# Modelling changes to a minibinder against NusG

The target is the bacterial transcription termination/antitermination protein NusG.

Target sequence: MSQETAKWYVIHTYSGYEALVKDSLEKMIENNNLSDTILDIKIPTEETIEEKNGKKKVVSRKILPCYVFIKMVYSNDMWFLITNSRGVTGFVGPQGKAIPLGEDEVRKMRLEEKVENIDIEVGDNVRIISGALAGFIGTVEDLVVETQKAKVKVSMFGRDTDVEVDFIQIDKLSNEE

Starting binder sequence: GMSKKEKKEFIKAFFKFLARYMKNDGASEEEVKEFIKRFAERYGFDYEKLAKLFEKFLRKYRQ

In silico complex, binder last:
């Protein structure tokens, strides 16, 4: 019986369902108030530079098709909910049980990479690069390294609104304008 | 996104995790070989290198 600490587990999906599974799990968290139970969901990617017609561009690809990584407090109830989600074939583990990643594996896979040397300061202009406010530009009002959260003032519909975002959801605007 | 070096480290760690899982599941030698073959083909690794790495892990964990 898993009960007290969240650990990383590996979900196997049908090919091409990785993003759908991640999105469905994120909605499950919201709809069922599971933010204290499911703490993170990742689909690891690599970035490569490809050249086509003489132009170079950055291409992002999944490192492990068919796998989604989830940090959660494990229980039989959570196993059941996740395994019955559309696109999920099961957890990596014996007889459908989940085996957690060890600490060395989590570190080497960079699953818990925190932004400790953030290149952003209060007063900087940033772009929100993910989430519901992706594409919006705002000014940083506060940064809390311990929680990995930033407070950003965004102009929406002619009004300034303070929003809370993760450090990984913001990117400093280019100083080359 | 991960660099090429970070991806290599990631994949090796994932392989180590899967090797540990297969040990716990009691996989046969034939099942191990087929897994290594499919893993190498899928991710573009040298089968012989992965097979040697996996056997080294199994010997370590059998003790």
């Amino acid at each position: 019986m898993s009960q007290e600490t969240a650990k990383w587990y590996v979900i196997h999906t049908y090919s091409g369902y990785e993003a759908l599974v991640k999105d469905s799990l994120e909605k499950m968290i919201e709809n069922n108030n599971l933010s204290d139970t499911i703490l993170d969901i990742k689909i690891p990617t690599e970035e490569t530079i490809e050249e086509k017609n003489g132009k170079k561009k950055v291409v992002s690809r999944k490192i492990l098709p068919c796998y989604v990584f989830i940090k959660m407090v494990y229980s039989n109830d959570m196993w059941f909910l996740i395994t019955n989600s559309r696109g999920v074939t099961g957890f990596v583990g014996p007889q459908g049980k989940a085996i957690p990643l060890g600490e060395d594996e989590v570190r080497k896979m960079r699953l818990e990479e925190k932004v400790e040397n953030i290149d952003i300061e209060v007063g900087d202009n940033v772009r929100i690069i993910s989430g519901a406010l992706a594409g919006f530009i705002g000014t940083v009002e506060d940064l809390v390294v311990e929680t990995q959260k930033a407070k950003v003032k965004v102009s929406m519909f002619g009004r300034d609104t303070d929003v809370e975002v993760d450090f990984i959801q913001i990117d400093k605007l280019s100083n080359e304008e | 996104g991960m660099s090429k070096k970070e991806k290599k480290e990631f994949i090796k760690a994932f392989f180590k995790f899967l090797a540990r899982y297969m040990k716990n599941d009691g996989a046969s030698e034939e099942e191990v070989k087929e897994f290594i073959k499919r893993f190498a083909e899928r991710y573009g690794f040298d089968y012989e290198k992965l097979a040697k790495l996996f056997e080294k892990f199994l010997r370590k964990y059998r003790q």

All structures and effects described here are a structural model's predictions, plausible but untested by experiment.

## Candidate 1

Changing the starting binder by G1S and K16V is predicted to destabilize the complex severely. Originally, G1 grazes target T45, E46 and E47, while K16 in helix 1 forms a salt bridge with target D104. The candidate cannot be placed reliably, so no new contacts explain the decline. The starting design remains the baseline.

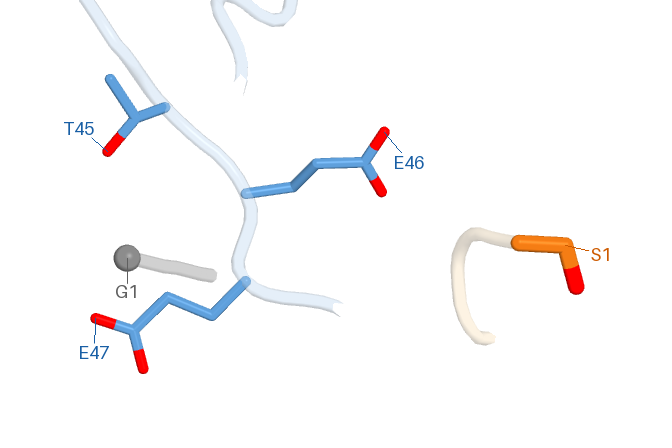
G1S, overlaid on the baseline pose, with the old residue gray, the new one orange and target T45, E46 and E47 blue. These views use one predicted model apiece and draw its polar contacts as dashes; the text goes by what most predictions agree on, which may be fewer bonds.

## Candidate 2

I11W, F17N and R42K together are predicted to diminish binding. The binder adopts a different pose: position 11 moves from target I63 and L64 to E105 and M109, and K42 in helix 2 reaches target T45, I63 and R110. F17 lies against target V10, V92, I99, L101 and E105, whereas N17 only brushes target H12 and Y67. A small polar amide probably suits that largely nonpolar patch poorly.

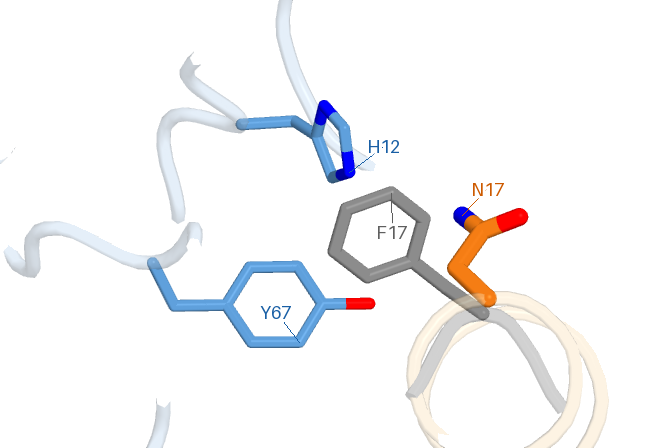
F17N near target H12 and Y67, with the old binder superimposed on the new pose.

## Candidate 3

The helix 1 changes F10V, L18R and K23A are predicted to boost binding, and all three enter the baseline. Where L18 hardly reaches target V92, the longer R18 hydrogen-bonds to target Y67. Binder position 10 keeps target M109 but gives up P44, I63, L64 and F69, and position 23 has no lasting contact either way. The new hydrogen bond may outweigh the lost packing, though no change is isolated.

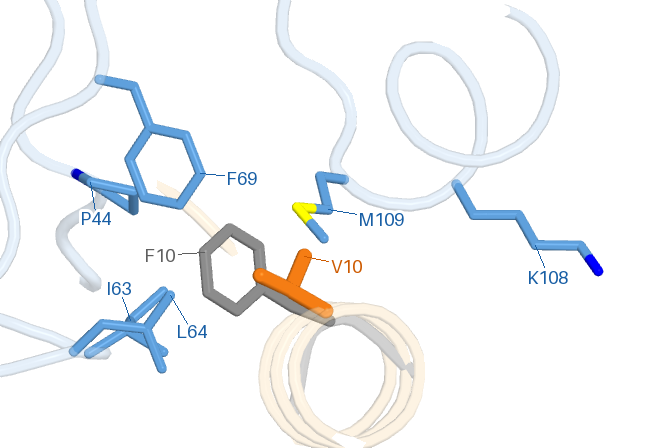
F10V among target P44, I63, L64, F69 and M109.

## Candidate 4

With G1L and F14I, binding is predicted to diminish sharply. L1 rests on target E47. Binder F14, in helix 1, contacts target L64, Y67, F69 and M109; isoleucine trades F69 for target V10. A branched side chain may be a poor substitute for a flat ring among these aromatics, although G1L could contribute.

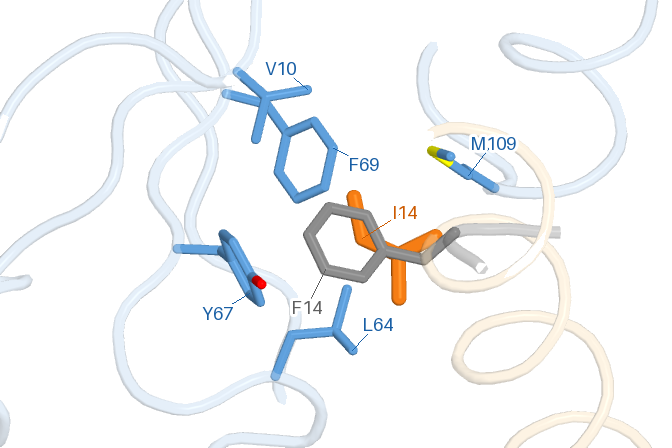
F14I beside target V10, L64, Y67, F69 and M109.

## Candidate 5

F17R with Y43E is predicted to be highly damaging. R17 gains a salt bridge to target E105 and a hydrogen bond to the I99 backbone, but leaves target V10 and V92. In helix 2, position 43 exchanges packing against target L64 for a salt bridge with R61. The new charge pairs apparently cannot repay the lost nonpolar contact.

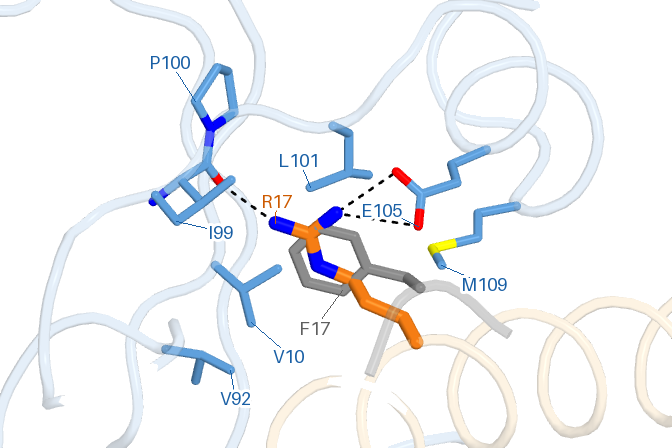
F17R with target V10, V92, I99, L101 and E105.

## Candidate 6

Combining I11M, F17W and Y43R is predicted to destabilize the complex. Position 11 loses target I63, while W17 keeps the phenylalanine's partners. R43 leaves target L64 for E46, K62, I63 and P65. Binder R20 also loses its hydrogen bond to the target P100 backbone, perhaps displaced by the larger ring.

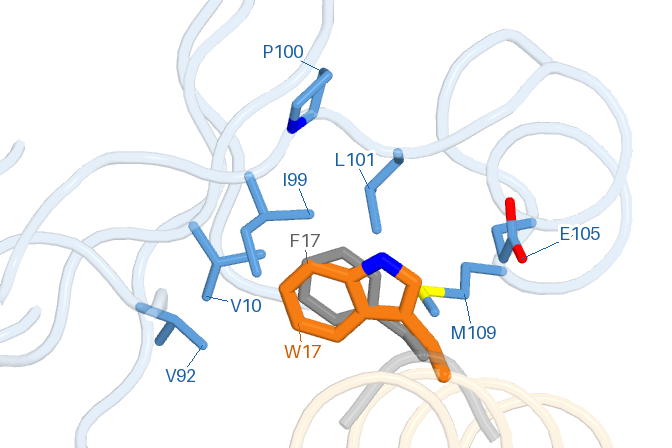
F17W against target V92, I99, P100 and L101.

## Candidate 7

I11A and F14H are predicted to diminish binding greatly. Baseline I11 covers target I63, and F14 sits in the neighbouring hydrophobic patch. No dependable pose emerges, so it is only an inference that a short alanine and a polar histidine offer too little nonpolar surface.

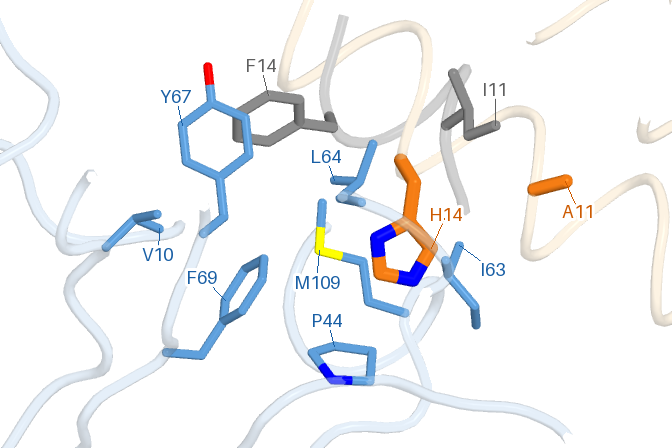
F14H and I11A near target I63, L64, Y67, F69 and M109.

## Candidate 8

The pair F17W and Y21S is predicted to be damaging. Y21 in helix 1 spans target V92, G93, P94 and I99, while serine just skims I99. W17 keeps the existing packing and hydrogen-bonds to the target P100 backbone, which binder R20 releases. Both tryptophan candidates lose that R20 bond, suggesting the two side chains compete.

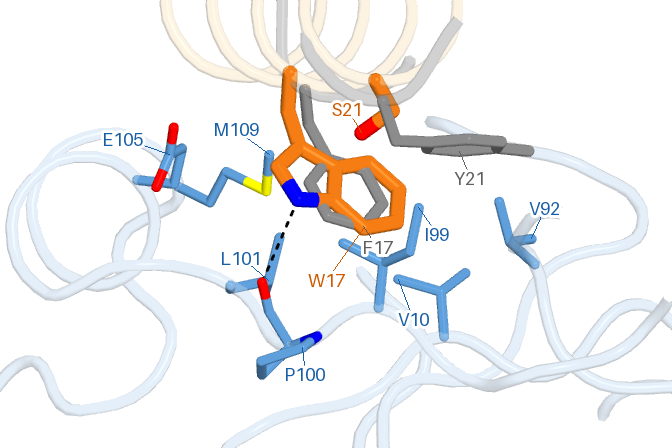
F17W and Y21S beside target V92, I99, P100 and L101.

## Candidate 9

Together, K7E, F14Y and Y21F are predicted to destabilize the complex strongly. K7 in helix 1 forms a salt bridge with target E46, which glutamate would probably repel. The other changes add a hydroxyl at position 14 and remove one at 21. With the pose uncertain, the contacts cannot show which matters most.

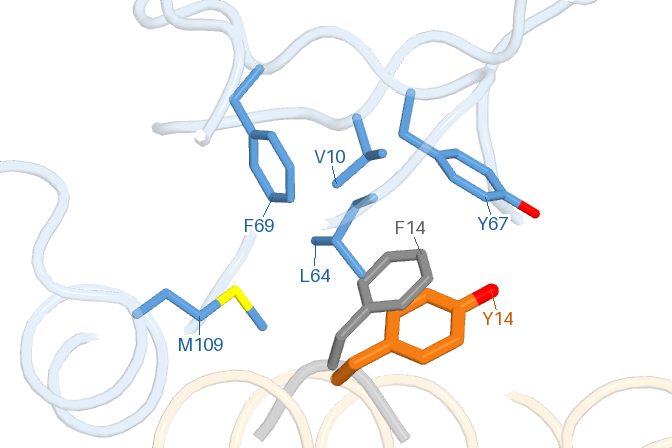
F14Y, overlaid on the baseline pose, among target L64, Y67, F69 and M109.

## Candidate 10

K16V and Y21A are predicted to be advantageous, and both join the baseline. K16 lies close to the similarly charged target K108, so valine, which only grazes target E105, may relieve repulsion. A21 retains just target I99, suggesting the tyrosine's wider contact is dispensable. K16V also appears in candidate 1, so its accompanying changes and background seem to matter.

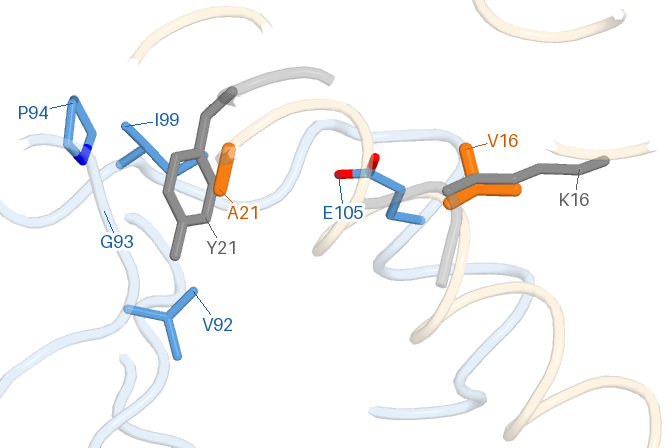
Y21A and K16V with target V92, G93, P94, I99 and E105.

## Candidate 11

D25A plus F54Y is predicted to stabilize the complex, and the pair is carried forward. Position 25 in helix 1 touches target P94 before and after, while position 54 in helix 3 has no persistent target contact. Alanine may suit the nonpolar proline ring better than a carboxylate does, but the contacts do not explain the gain.

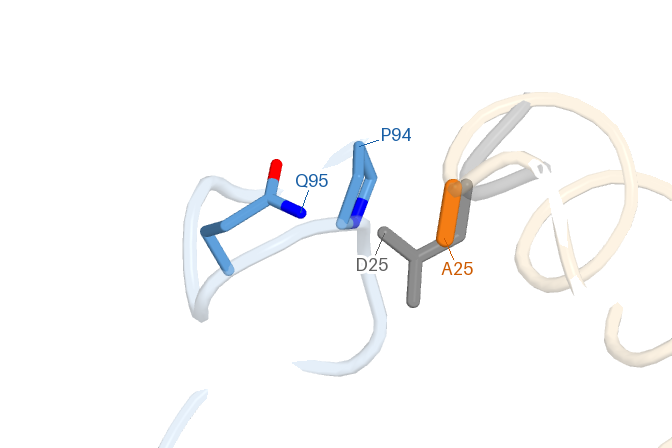
D25A next to target P94 and Q95.

## Candidate 12

F17I and A21F are predicted to be tolerated, with little net effect, so the baseline stands. I17 keeps target L101 and E105 and adds M109, but loses target V10, V92 and I99. One helical turn along, F21 covers V92 and I99, plausibly compensating for the ring removed at 17.

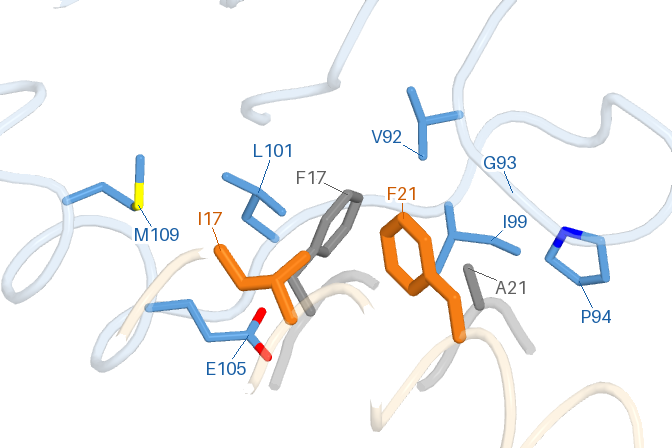
F17I and A21F against target V92, I99, L101, E105 and M109.

## Candidate 13

Introducing E6G, F14Y and R20E into helix 1 is predicted to be severely damaging. G6 loses the salt bridge to target R110. E20 replaces the salt bridge to target E105 with a like-charge encounter and drops the bond to target P100. Y14 keeps the same partners as F14, so the broken charge pairs are the more visible explanation, though the hydroxyl may also cost something.

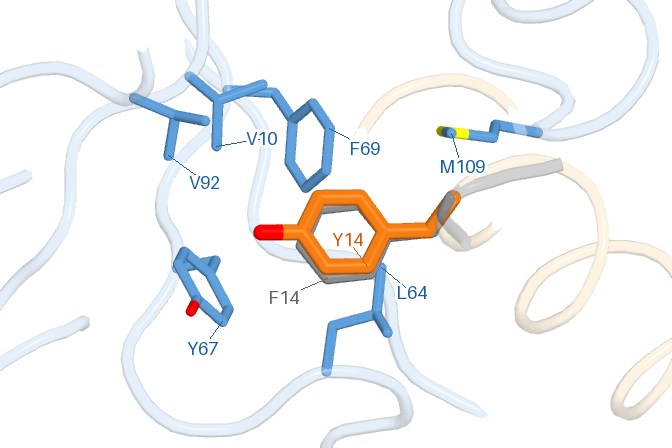
F14Y surrounded by target L64, Y67, F69 and M109.

## Candidate 14

G1S, V10L and R18L are predicted to leave binding about the same, and are not kept. Position 1 loses its backbone hydrogen bond to target Q169, and L18 keeps target V92 but cannot hydrogen-bond to Y67. L10 extends beyond target M109 to I63 and L64, which may offset those losses.

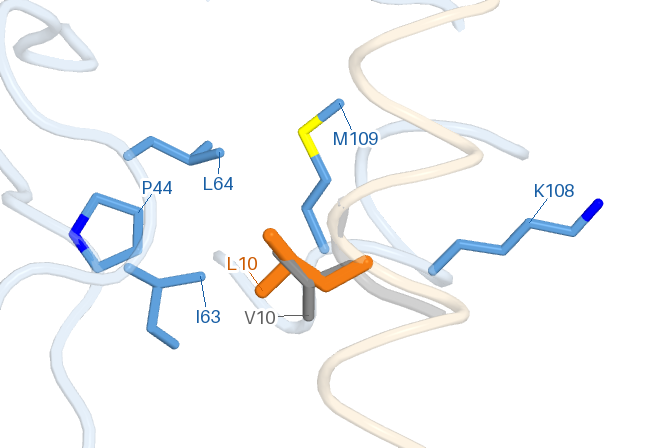
Binder V10L near target I63, L64 and M109.

## Candidate 15

With G1S, A13W and Y43M, the complex is predicted to be greatly destabilized. Position 1 moves from target Q169 to E47, and M43 still meets target L64. A13 in helix 1 nestles against target K108 and M109, whereas W13 leaves M109 and lies along D104, E105 and K108. Since G1S is tolerated in candidate 14, bulk at 13 or the missing ring at 43 seems the likelier cause.

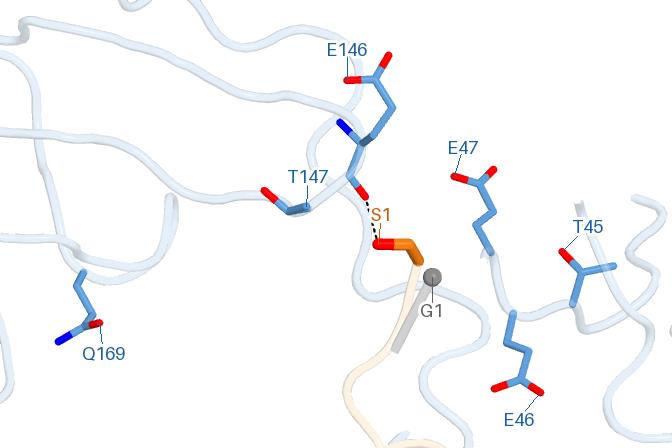
G1S with target T45, E46, E47 and Q169.

## Candidate 16

A13Y and F14L are predicted to diminish binding steeply. Y13 keeps target K108 and M109, but L14 holds only target L64 and Y67, losing F69 and M109. Leucine probably underfills this site, and the larger residue at 13 may add strain.

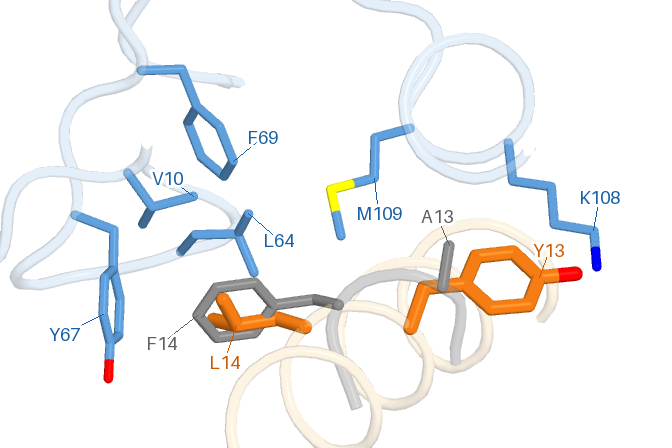
F14L and A13Y beside target L64, Y67, F69, K108 and M109.

## Candidate 17

The set F14L, V16F and F17V is predicted to be damaging. L14 again loses target F69 and M109, and V17 retains only target L101 and E105. F16 finds no stable partner, so its ring seems poorly placed to replace the two removed.

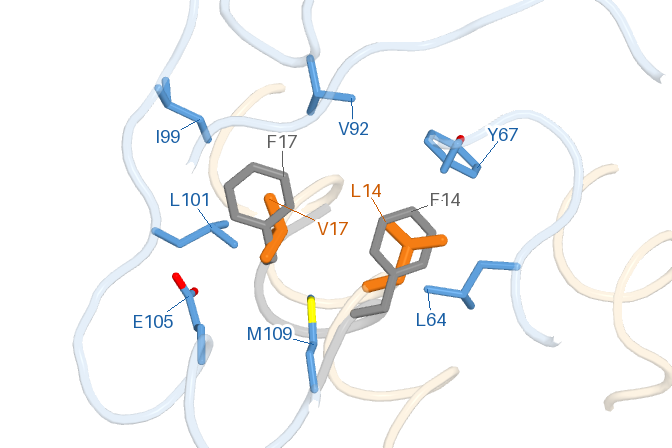
F17V and F14L among target L64, Y67, V92, I99, L101 and E105.

## Candidate 18

F17L and R18H are predicted to destabilize the complex. L17 touches only target L101 and M109, while H18 rests against target Y67 and V92 without arginine's hydrogen bond. Unlike in candidate 12, no ring at 21 backs up the smaller residue at 17, which may explain the difference.

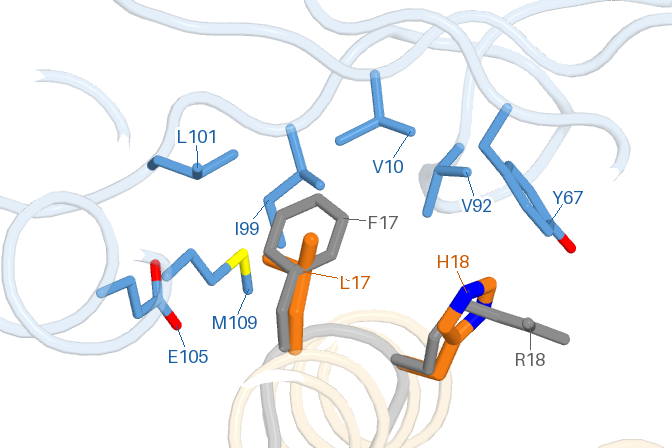
F17L and R18H near target Y67, V92, L101 and M109.

## The final design and what NusG favors

The best design is candidate 11, which carries F10V, K16V, L18R, Y21A, K23A, D25A and F54Y and is predicted to bind far better than the start.

Final binder sequence: GMSKKEKKEVIKAFFVFRARAMANAGASEEEVKEFIKRFAERYGFDYEKLAKLYEKFLRKYRQ

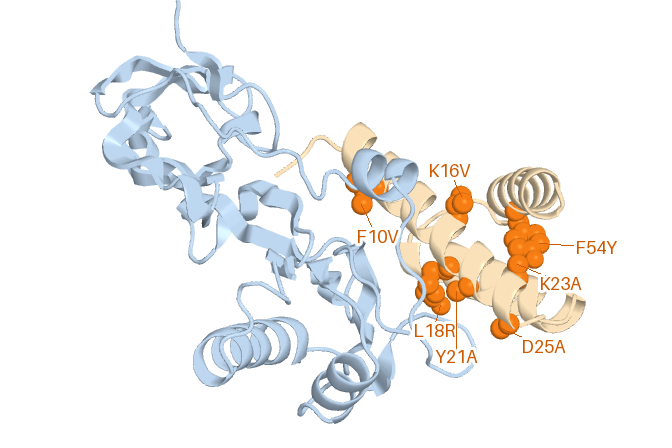
The final complex, with NusG pale blue, the binder pale orange and side chains that differ from the start as orange spheres.

The predictions favor an interface built around two phenylalanines on binder helix 1. F14 meets target L64, Y67, F69 and M109, and every candidate replacing it fares worse, though always alongside other changes. F17 covers target V10, V92, I99 and L101; its only tolerated replacement is isoleucine paired with phenylalanine at 21.

Around this core, the models favor complementary charges: binder E6 with target R110, binder K7 with target E46, and binder R20 with target E105. Binder I11 and Y43 supply nonpolar cover for target I63 and L64. Binder R18 hydrogen-bonds to target Y67, although leucine is tolerated there in a candidate that also has leucine at 10. Alanine suits binder positions 13, 21 and 25, and valine suits 10 and 16.

The predictions argue against polar residues or tryptophan at 17, bulky rings at 13, like charges facing each other, and shrinking either central phenylalanine without replacing its contacts.